Mutating a nanobody against a Sel1 repeat protein

The target, a Sel1 repeat protein from Enterobacteriaceae: MKYLFLFLLVFTSGAAVATEPGSQYQQQAEAGDRRAQYYLADTWVSSGDYQKAEYWAQKAAAQGDGDALALLAQLKIRNPQQADYPQARQLAEKAVEAGSKSGEIVLARVLVNRQAGATDVAHAITLLQDAARDSESDAAVDAQMLLGLIYASGVHGPEDDVKASEYFKGSSSLSRTAMPNTGPG

The starting nanobody, numbered sequentially rather than by an antibody scheme: EVQLVESGGGLVQPGGSLTLSCAASGFDFRYHKVAWYRQAPGKKRELVAGILGKAFTNYADSVKGRFTISRDNAKNSVYLQMNSLRAEDTAVYYCAALGIFSPDPSKYQYWGQGTLVTVSS

Backbone model:
């Protein structure tokens, strides 16, 4: 299942273009549909309403949705000034146990972040290599980008510019984030 | 406490050279990509050069071949060597840093106060 297909389902809801973000999932989410709850939460993230995103992600996560657990973990570290790394780690570990590749990405981000305490870059590399094996997923794109950053920066060991370049090429977003000429935020 | 401190600005004649320095305290530059930005009075701030690790560099077209960005991890510092300076290079130059694993790579987290470069005869 390609993200473009899911993206089209979200945006091809005819008259909903001018209404609430994710309104096509609202009824199903209120009825307890786990996947609708996750998709609604994800839509609120894209709209910048993180309180609503958390509300729906918590409901999906309570039903064991691994991607919702990963989303909650991501919300815990979204603002570095207010990040809750212990909670994010716990949520991301549960997401990985539930089979979420997005959970592997978030756990790897926590494991390499010095603000979260002692780093475990070797474990992060293992998680990212696993996520990268599913070459058709958005998680694989993120995993290859993060692996490129690890090898370019030398936080694991000596810099390996050849390996970093190979991962950046595989991520297809090399020009966007790997080179600092990505512009002002 | 995290700080970025630029130095090395000054008045220089066209065709001259300057080296700008950006020293970091309170964090480890290895975990950051670093960029130099500049802003002339009344103009938008623009990217000049960026560096990730020691080998991954990029430059604005207007400075390619004249400016060189480099990093010294032992000194926790980044440098901008500016050669063949022109009047259009006159600006306040800022050092900026962003964690390489930041979830939002579009927004630099840390900025210095800037150092003025004036290119004038």
């Amino acid at each position: 299942m390609k993200y473009l297909f899911l993206f089209l389902l979200v945006f091809t809801s005819g008259a909903a273009v001018a209404t609430e973000p994710g309104s096509q999932y609202q009824q199903q989410a209120e009825a307890g549909d786990r996947r609708a709850q996750y998709y609604l939460a994800d839509t609120w993230v894209s709209s910048g309403d993180y309180q609503k995103a958390e509300y729906w992600a918590q409901k999906a996560a309570a039903q064991g949705d691994g991607d919702a657990l990963a989303l909650l973990a991501q919300l815990k570290i979204r603002n570095p000034q207010q990040a809750d790394y212990p909670q994010a780690r716990q949520l991301a570990e549960k997401a990985v146990e539930a089979g979420s590749k997005s959970g592997e990405i978030v756990l790897a981000r926590v494991l390499v972040n010095r603000q979260a305490g002692a780093t475990d870059v070797a474990h992060a590399i293992t998680l990212l290599q696993d996520a990268a094996r599913d070459s058709e997923s958005d998680a694989a794109v993120d995993a290859q980008m993060l692996l490129g950053l690890i090898y370019a920066s030398g936080v694991h060991g000596p810099e390996d510019d050849v390996k970093a370049s190979e991962y950046f090429k595989g991520s297809s977003s090399l020009s966007r984030t790997a080179m600092p000429n990505t512009g002002p935020g | 406490e995290v700080q970025l401190v630029e130095s090395g600005g000054g008045l220089v004649q066209p065709g001259g050279s300057l080296t700008l320095s950006c020293a970091a305290s309170g964090f480890d530059f290895r975990y950051h990509k670093v960029a130099w930005y500049r802003q002339a009075p009344g103009k938008k701030r623009e990217l000049v050069a960026g560096i990730l690790g020691k080998a991954f560099t990029n430059y604005a077209d207007s400075v390619k071949g004249r400016f060189t960005i480099s990093r010294d991890n032992a000194k926790n510092s980044v440098y901008l060597q500016m050669n063949s300076l022109r009047a259009e290079d006159t600006a306040v130059y800022y050092c900026a840093a962003l964690g390489i694993f930041s979830p939002d790579p579009s927004k630099y987290q840390y900025w210095g106060q800037g150092t003025l470069v004036t290119v004038s005869s």

All structures and changes in binding here are predicted, not measured.

Round 1. Does Ile100Tyr, in CDR3, strengthen the binder's hold on the target?

Prediction: No, binding stays roughly where it was. Ile100 only grazes target Leu149, Ser153 and Val155, whereas tyrosine rests against the first two, and the binder shifts to make contacts elsewhere. Added contact need not mean added affinity, and the starting design remains the running best.

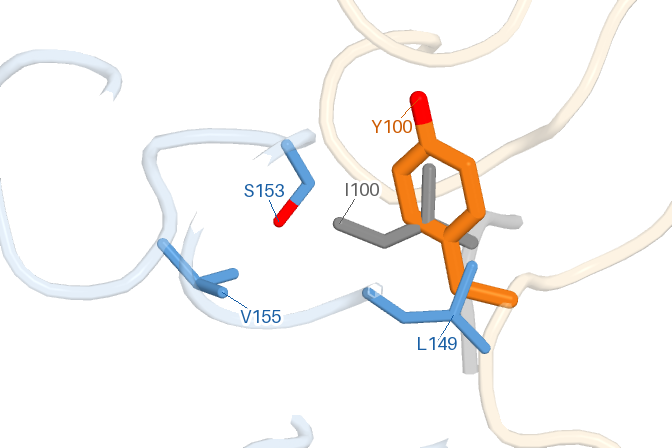
Ile100Tyr, with the old side chain gray, the new one orange, and target Leu149, Ser153 and Val155 blue. In every panel, a dashed line is a polar contact in that particular model; a bond that most other predictions lack is treated as absent in the text.

Round 2. Is Arg30Ser, in CDR1, a help, a hindrance or neither?

Prediction: Neither, really. Arg30 sits near another positive charge, target Arg114. Serine removes that pairing and brushes target Ser153 as the binder shifts. The repulsion apparently costs little, and Arg30 stays.

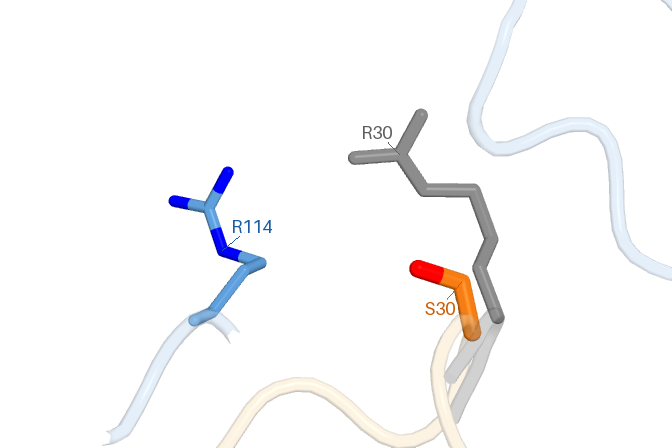
Arg30Ser beside target Arg114.

Round 3. Is binding better after Asp28Glu, in CDR1, or not?

Prediction: Not better; about the same. Asp28 has no steady partner, while the longer glutamate reaches target Arg114 and forms a salt bridge. Taking the charges out of water may offset their attraction. The mutation is not kept.

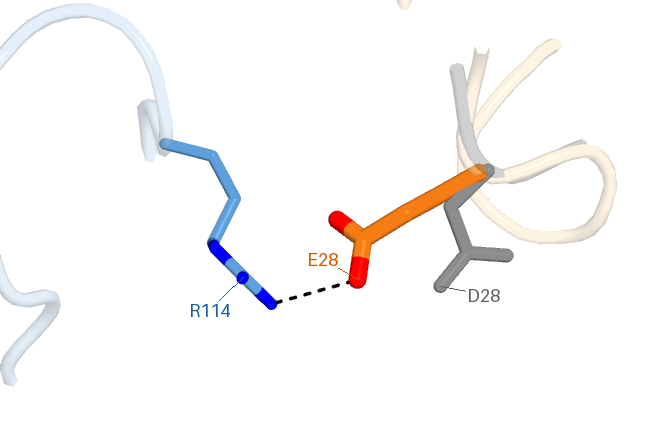
Asp28Glu with target Arg114.

Round 4. What is the expected outcome of Ala55Gly in CDR2 with Ile100Leu, Ser102Thr and Tyr108Asp in CDR3?

Prediction: Probably much weaker binding, so none is kept. In the running best, Ala55 lies against target Asp161, Tyr108 hydrogen-bonds to the backbone of target Pro180, and Ile100 and Ser102 make only glancing contact. The variant cannot be placed reliably on the target, and no single mutation can be blamed.

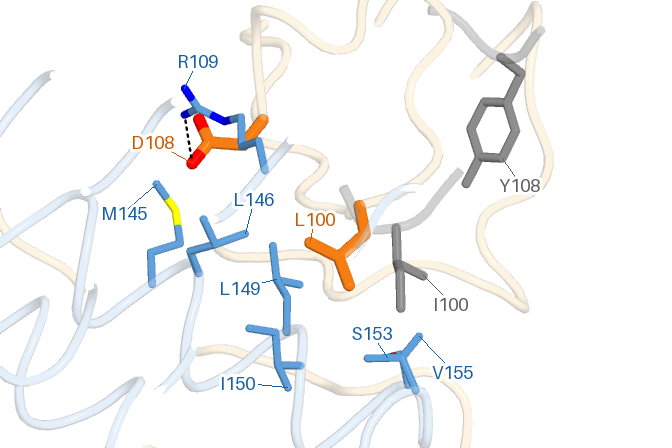
Ile100Leu and Tyr108Asp, with target residues including Arg109, Leu149 and Val155.

Round 5. Does Leu52Ser, in CDR2, strengthen the binder's hold?

Prediction: No, binding gets far weaker. Leu52 nestles among target Leu149, Ala152, Phe168 and Pro180; with serine, no dependable binding arrangement emerges. A small polar side chain probably cannot cover this hydrophobic patch. Leucine stays.

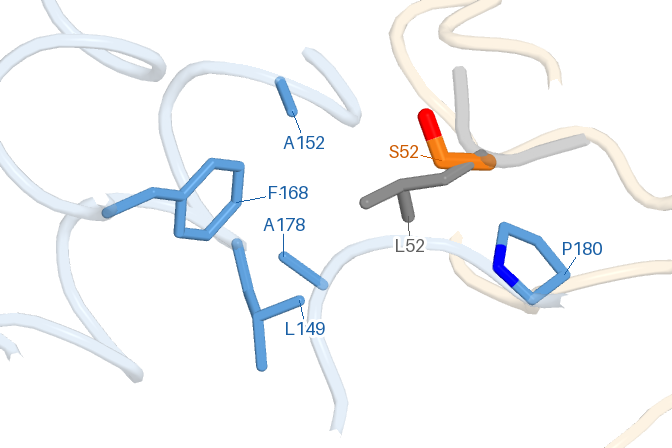
Leu52Ser laid onto the earlier pose, near target Leu149, Ala152, Phe168 and Pro180.

Round 6. What is the verdict on Gly50Ile and Phe56Val in CDR2 with Phe101Asp and Lys107Ser in CDR3: help, hindrance or neither?

Prediction: A hindrance, and the set is dropped. Gly50 and Lys107 have no steady contacts, but Phe56 covers target Ala152, Asp161, Ala164, Phe168 and Met179, and Phe101 meets target Val112, Ile150 and Val155. Losing both rings is a plausible cause, though the variant's placement is uncertain and the mutations come together.

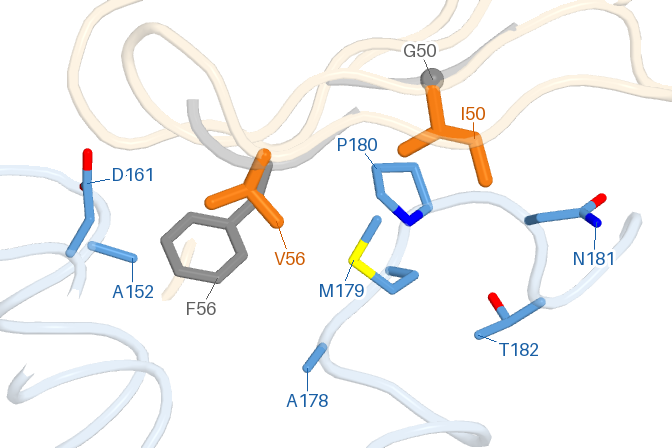
Phe56Val and Gly50Ile laid onto the earlier pose, near target Ala152, Asp161 and Met179.

Round 7. Is binding better after Phe56Tyr, in CDR2, or not?

Prediction: Not better; it is worse. Tyrosine keeps most of the ring's contacts and hydrogen-bonds to the target backbone at Asp161 and Ser165, but loses target Met179. The new bonds may not repay the cost of burying a hydroxyl. Phe56 stays.

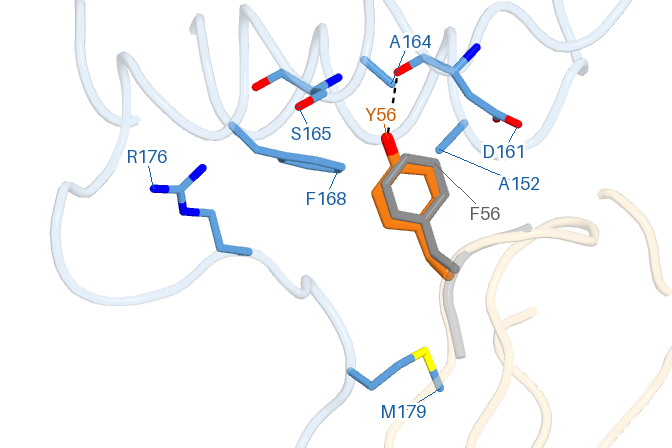
Phe56Tyr among target Ala152, Asp161, Ser165, Phe168 and Met179.

Round 8. What is the expected outcome of Ile100Leu alone, in CDR3?

Prediction: Probably improved binding, making this the running best. Leucine settles against target Leu149, which isoleucine only skims. The binder shifts, bringing its Lys33 and Ala35 onto target Met179 and its Tyr37 into a hydrogen bond with the backbone of target Pro180. Tyrosine at position 100 brings similar contacts without benefit, so leucine's particular shape may be what matters.

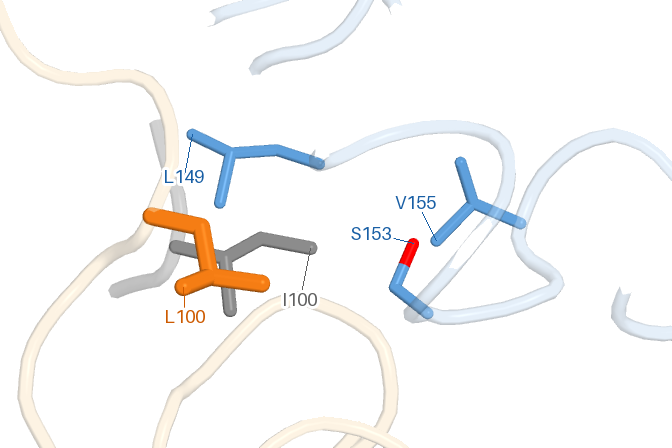
Ile100Leu beside target Leu149, Ser153 and Val155.

Round 9. Does Arg30Met in CDR1, with Phe101Gly, Pro103Gln and Tyr110His in CDR3, strengthen binding?

Prediction: No, it gets far weaker, and none is kept. Beforehand, Arg30 lies near target Arg114, Phe101 fills a hydrophobic patch, Pro103 leans on target Gln74, Ile77 and Arg109, and Tyr110 hydrogen-bonds to target Gln115. The variant has no trustworthy pose. Removing the Phe101 ring is a likely contributor, though this round does not isolate it.

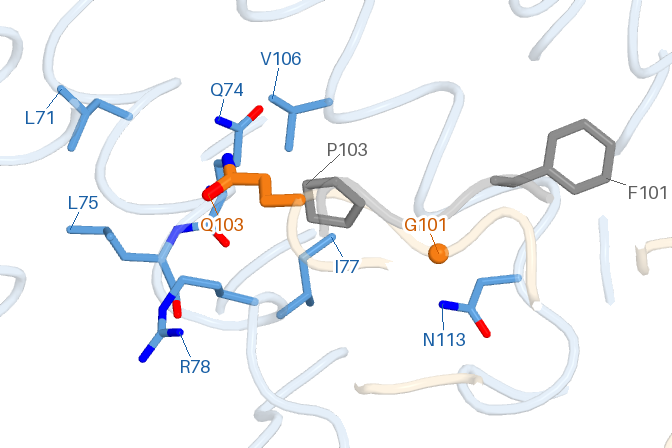
Pro103Gln and Phe101Gly laid onto the earlier pose, near target Gln74, Ile77, Arg78 and Asn113.

Round 10. Is Asp104Glu, in CDR3, a help, a hindrance or neither?

Prediction: A help, and it joins Leu100 in the running best. Both acids lie against the positively charged target Arg78, but glutamate also hydrogen-bonds to target Tyr50. Binder Pro103 and Tyr108 now engage Arg78 too, with Tyr108 giving up bonds to target Ile77 and Tyr85. The extra reach may seat the loop better around the arginine.

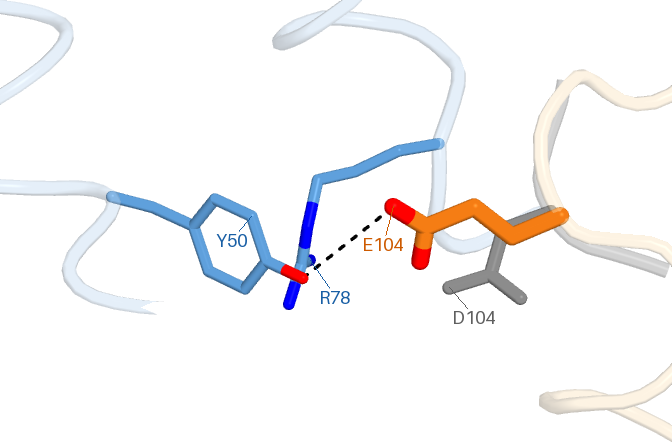
Asp104Glu with target Tyr50 and Arg78.

Round 11. Is binding better after Leu52Ile, in CDR2, or not?

Prediction: Not better; essentially unchanged, so the running best stands. Leucine touches target Leu149, Ala152 and Phe168, isoleucine only Ala152, and binder Glu104 loses its bond to target Tyr50. Set beside the serine result, this suggests that hydrophobic bulk matters more here than exact shape.

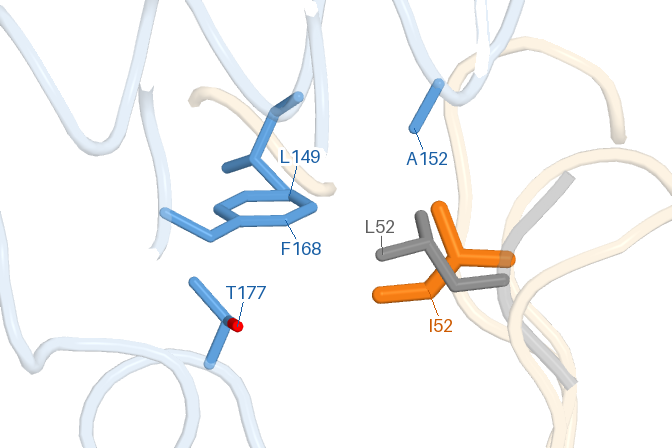
Leu52Ile near target Leu149, Ala152 and Phe168.

Round 12. What is the expected outcome of Pro103Glu, in CDR3?

Prediction: Probably diminished binding. Proline fits against target Gln74, Ile77, Arg78 and Arg109. Glutamate gains a salt bridge to Arg109 but loses Arg78. Proline's ring restricts the backbone, and that stiffness may be worth more than a charge pair. Pro103 stays.

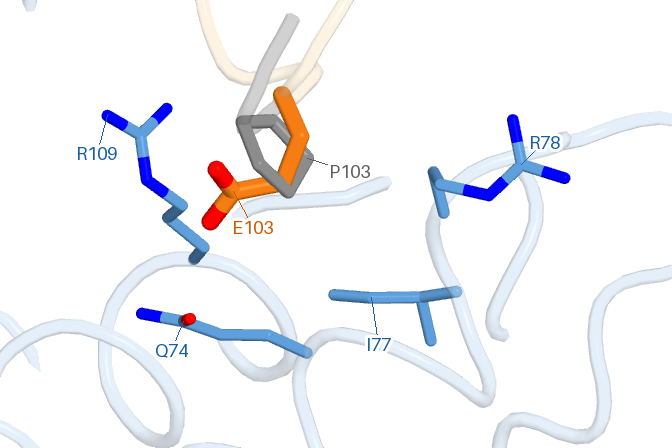
Pro103Glu among target Gln74, Ile77, Arg78 and Arg109.

Round 13. Do Leu98Lys, Ser102Met, Pro103Tyr and Pro105Leu, all in CDR3, strengthen the binder's hold?

Prediction: No, binding gets far weaker, and all are discarded. Lys98 loses leucine's contacts with target Thr177 and Met179. Met102 trades a backbone hydrogen bond to target Arg109 for contact with target Pro80. Tyr103 keeps proline's neighbours and bonds to target Gln74, while Leu105 loses a faint touch on target Arg176. The binder shifts, pulling its Ala35 and Tyr37 off Met179. Replacing two prolines may reshape the loop, but the individual effects cannot be separated.

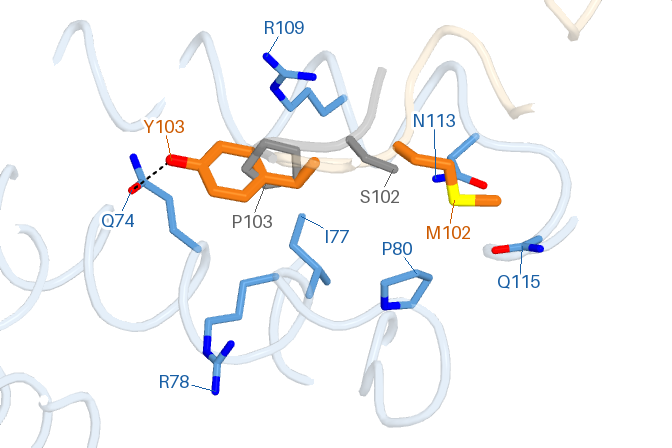
Pro103Tyr and Ser102Met near target Gln74, Arg78, Pro80 and Arg109.

Round 14. What is the verdict on Tyr31Asn and His32Tyr in CDR1 with Leu52Ile and Gly53Ser in CDR2: help, hindrance or neither?

Prediction: A help, and all four enter the running best. Asn31 exchanges tyrosine's packing against target Arg114 and Val155 for a hydrogen bond to the backbone of target Val112. Ser53 bonds to the backbone of target Ala152, which glycine hardly reaches. Position 32 has no steady contact either way, Ile52 again touches only Ala152, and binder Lys54 lets go of target Glu159. Since Leu52Ile alone changes little, the new hydrogen bonds may explain the gain, though neither is tested separately.

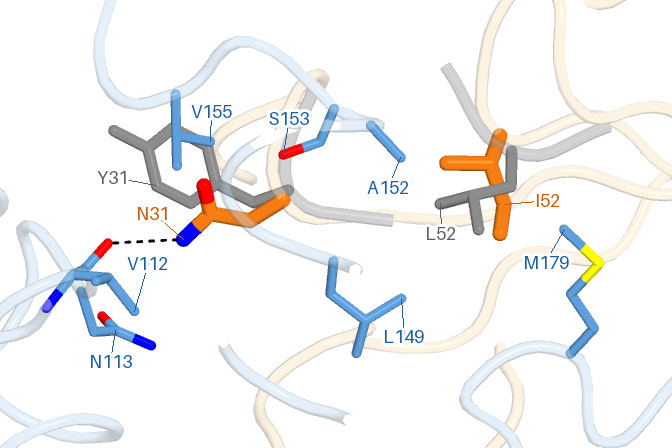
Leu52Ile and Tyr31Asn near target Val112, Leu149, Ala152 and Val155.

Round 15. Is binding better after Asn31Thr in CDR1, Ile52Gln and Phe56Met in CDR2, and Glu104Ser in CDR3, or not?

Prediction: Not better; it is far worse. Thr31 loses the bond to target Val112, Gln52 leaves target Ala152, Met56 touches only target Met145 and Phe168, and Ser104 gives up the salt bridge that glutamate now makes with target Arg78. The binder shifts, and its new contacts apparently cannot make up for losses in all three loops. None is kept.

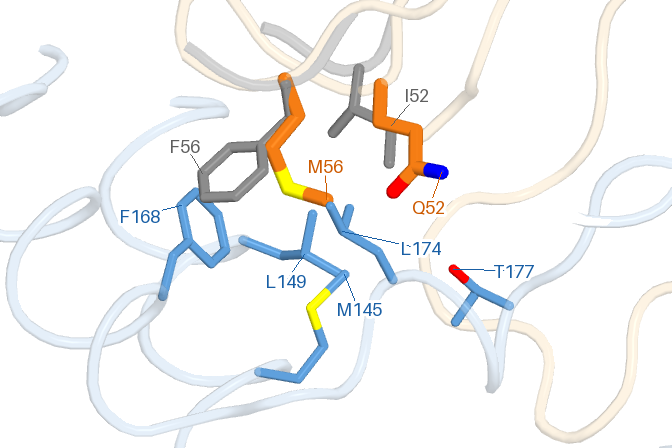
Phe56Met and Ile52Gln, with the old binder laid onto the new pose, near target Met145, Leu149 and Phe168.

Round 16. What is the expected outcome of Phe101Val, in CDR3?

Prediction: Probably greatly diminished binding. Valine retains the backbone hydrogen bond to target Arg109 and contact with target Val112, and picks up target Leu146, but loses Leu149, Ile150 and Val155. It seems too short to span the patch, hydrophobic though it is. Phe101 stays.

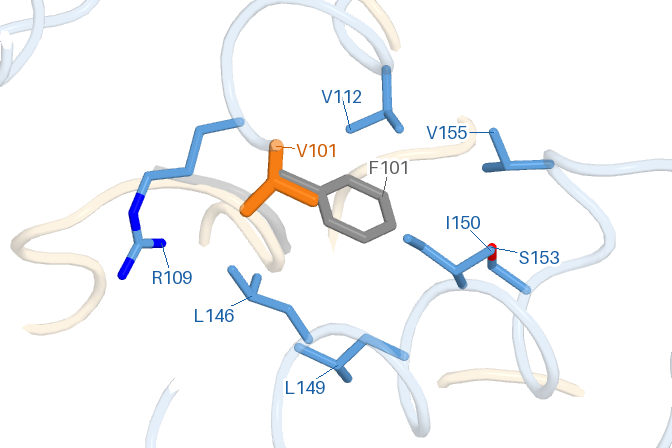
Phe101Val among target Arg109, Val112, Leu146, Leu149, Ile150 and Val155.

The best design overall comes from round 14 and is predicted to bind far better than the start. It carries Tyr31Asn, His32Tyr, Leu52Ile, Gly53Ser, Ile100Leu and Asp104Glu: EVQLVESGGGLVQPGGSLTLSCAASGFDFRNYKVAWYRQAPGKKRELVAGIISKAFTNYADSVKGRFTISRDNAKNSVYLQMNSLRAEDTAVYYCAALGLFSPEPSKYQYWGQGTLVTVSS

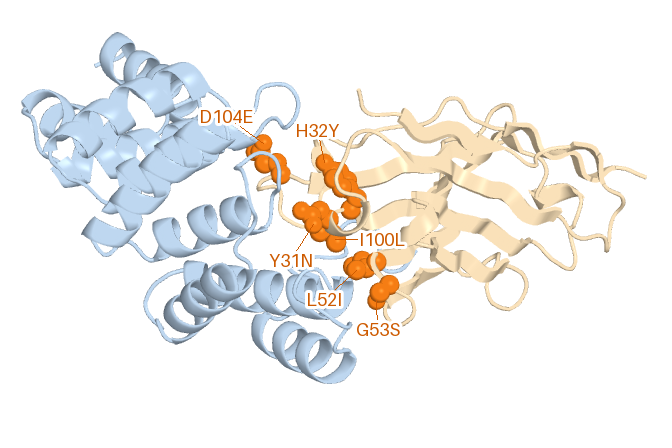
The final complex, with the target pale blue, the binder pale orange and side chains that differ from the start as orange spheres.

The predictions favor a binder that covers the target's hydrophobic surface with well-fitted nonpolar side chains. Binder Phe101 spans target Val112, Leu149, Ile150 and Val155, with Leu100 alongside on Leu149. Binder Phe56 lies over target Ala152, Asp161, Ala164 and Phe168, and position 52 takes leucine or isoleucine.

Around that core, they favor proline at 103 and glutamate at 104, both against target Arg78. Asn31 and Ser53, small polar residues that bond to the target's backbone, are favored as part of a group. The predictions disfavor shrinking Phe101, putting a small polar residue at 52, adding a hydroxyl to Phe56 and trading Pro103 for an acid. An extra salt bridge or hydrogen bond does not by itself improve predicted binding.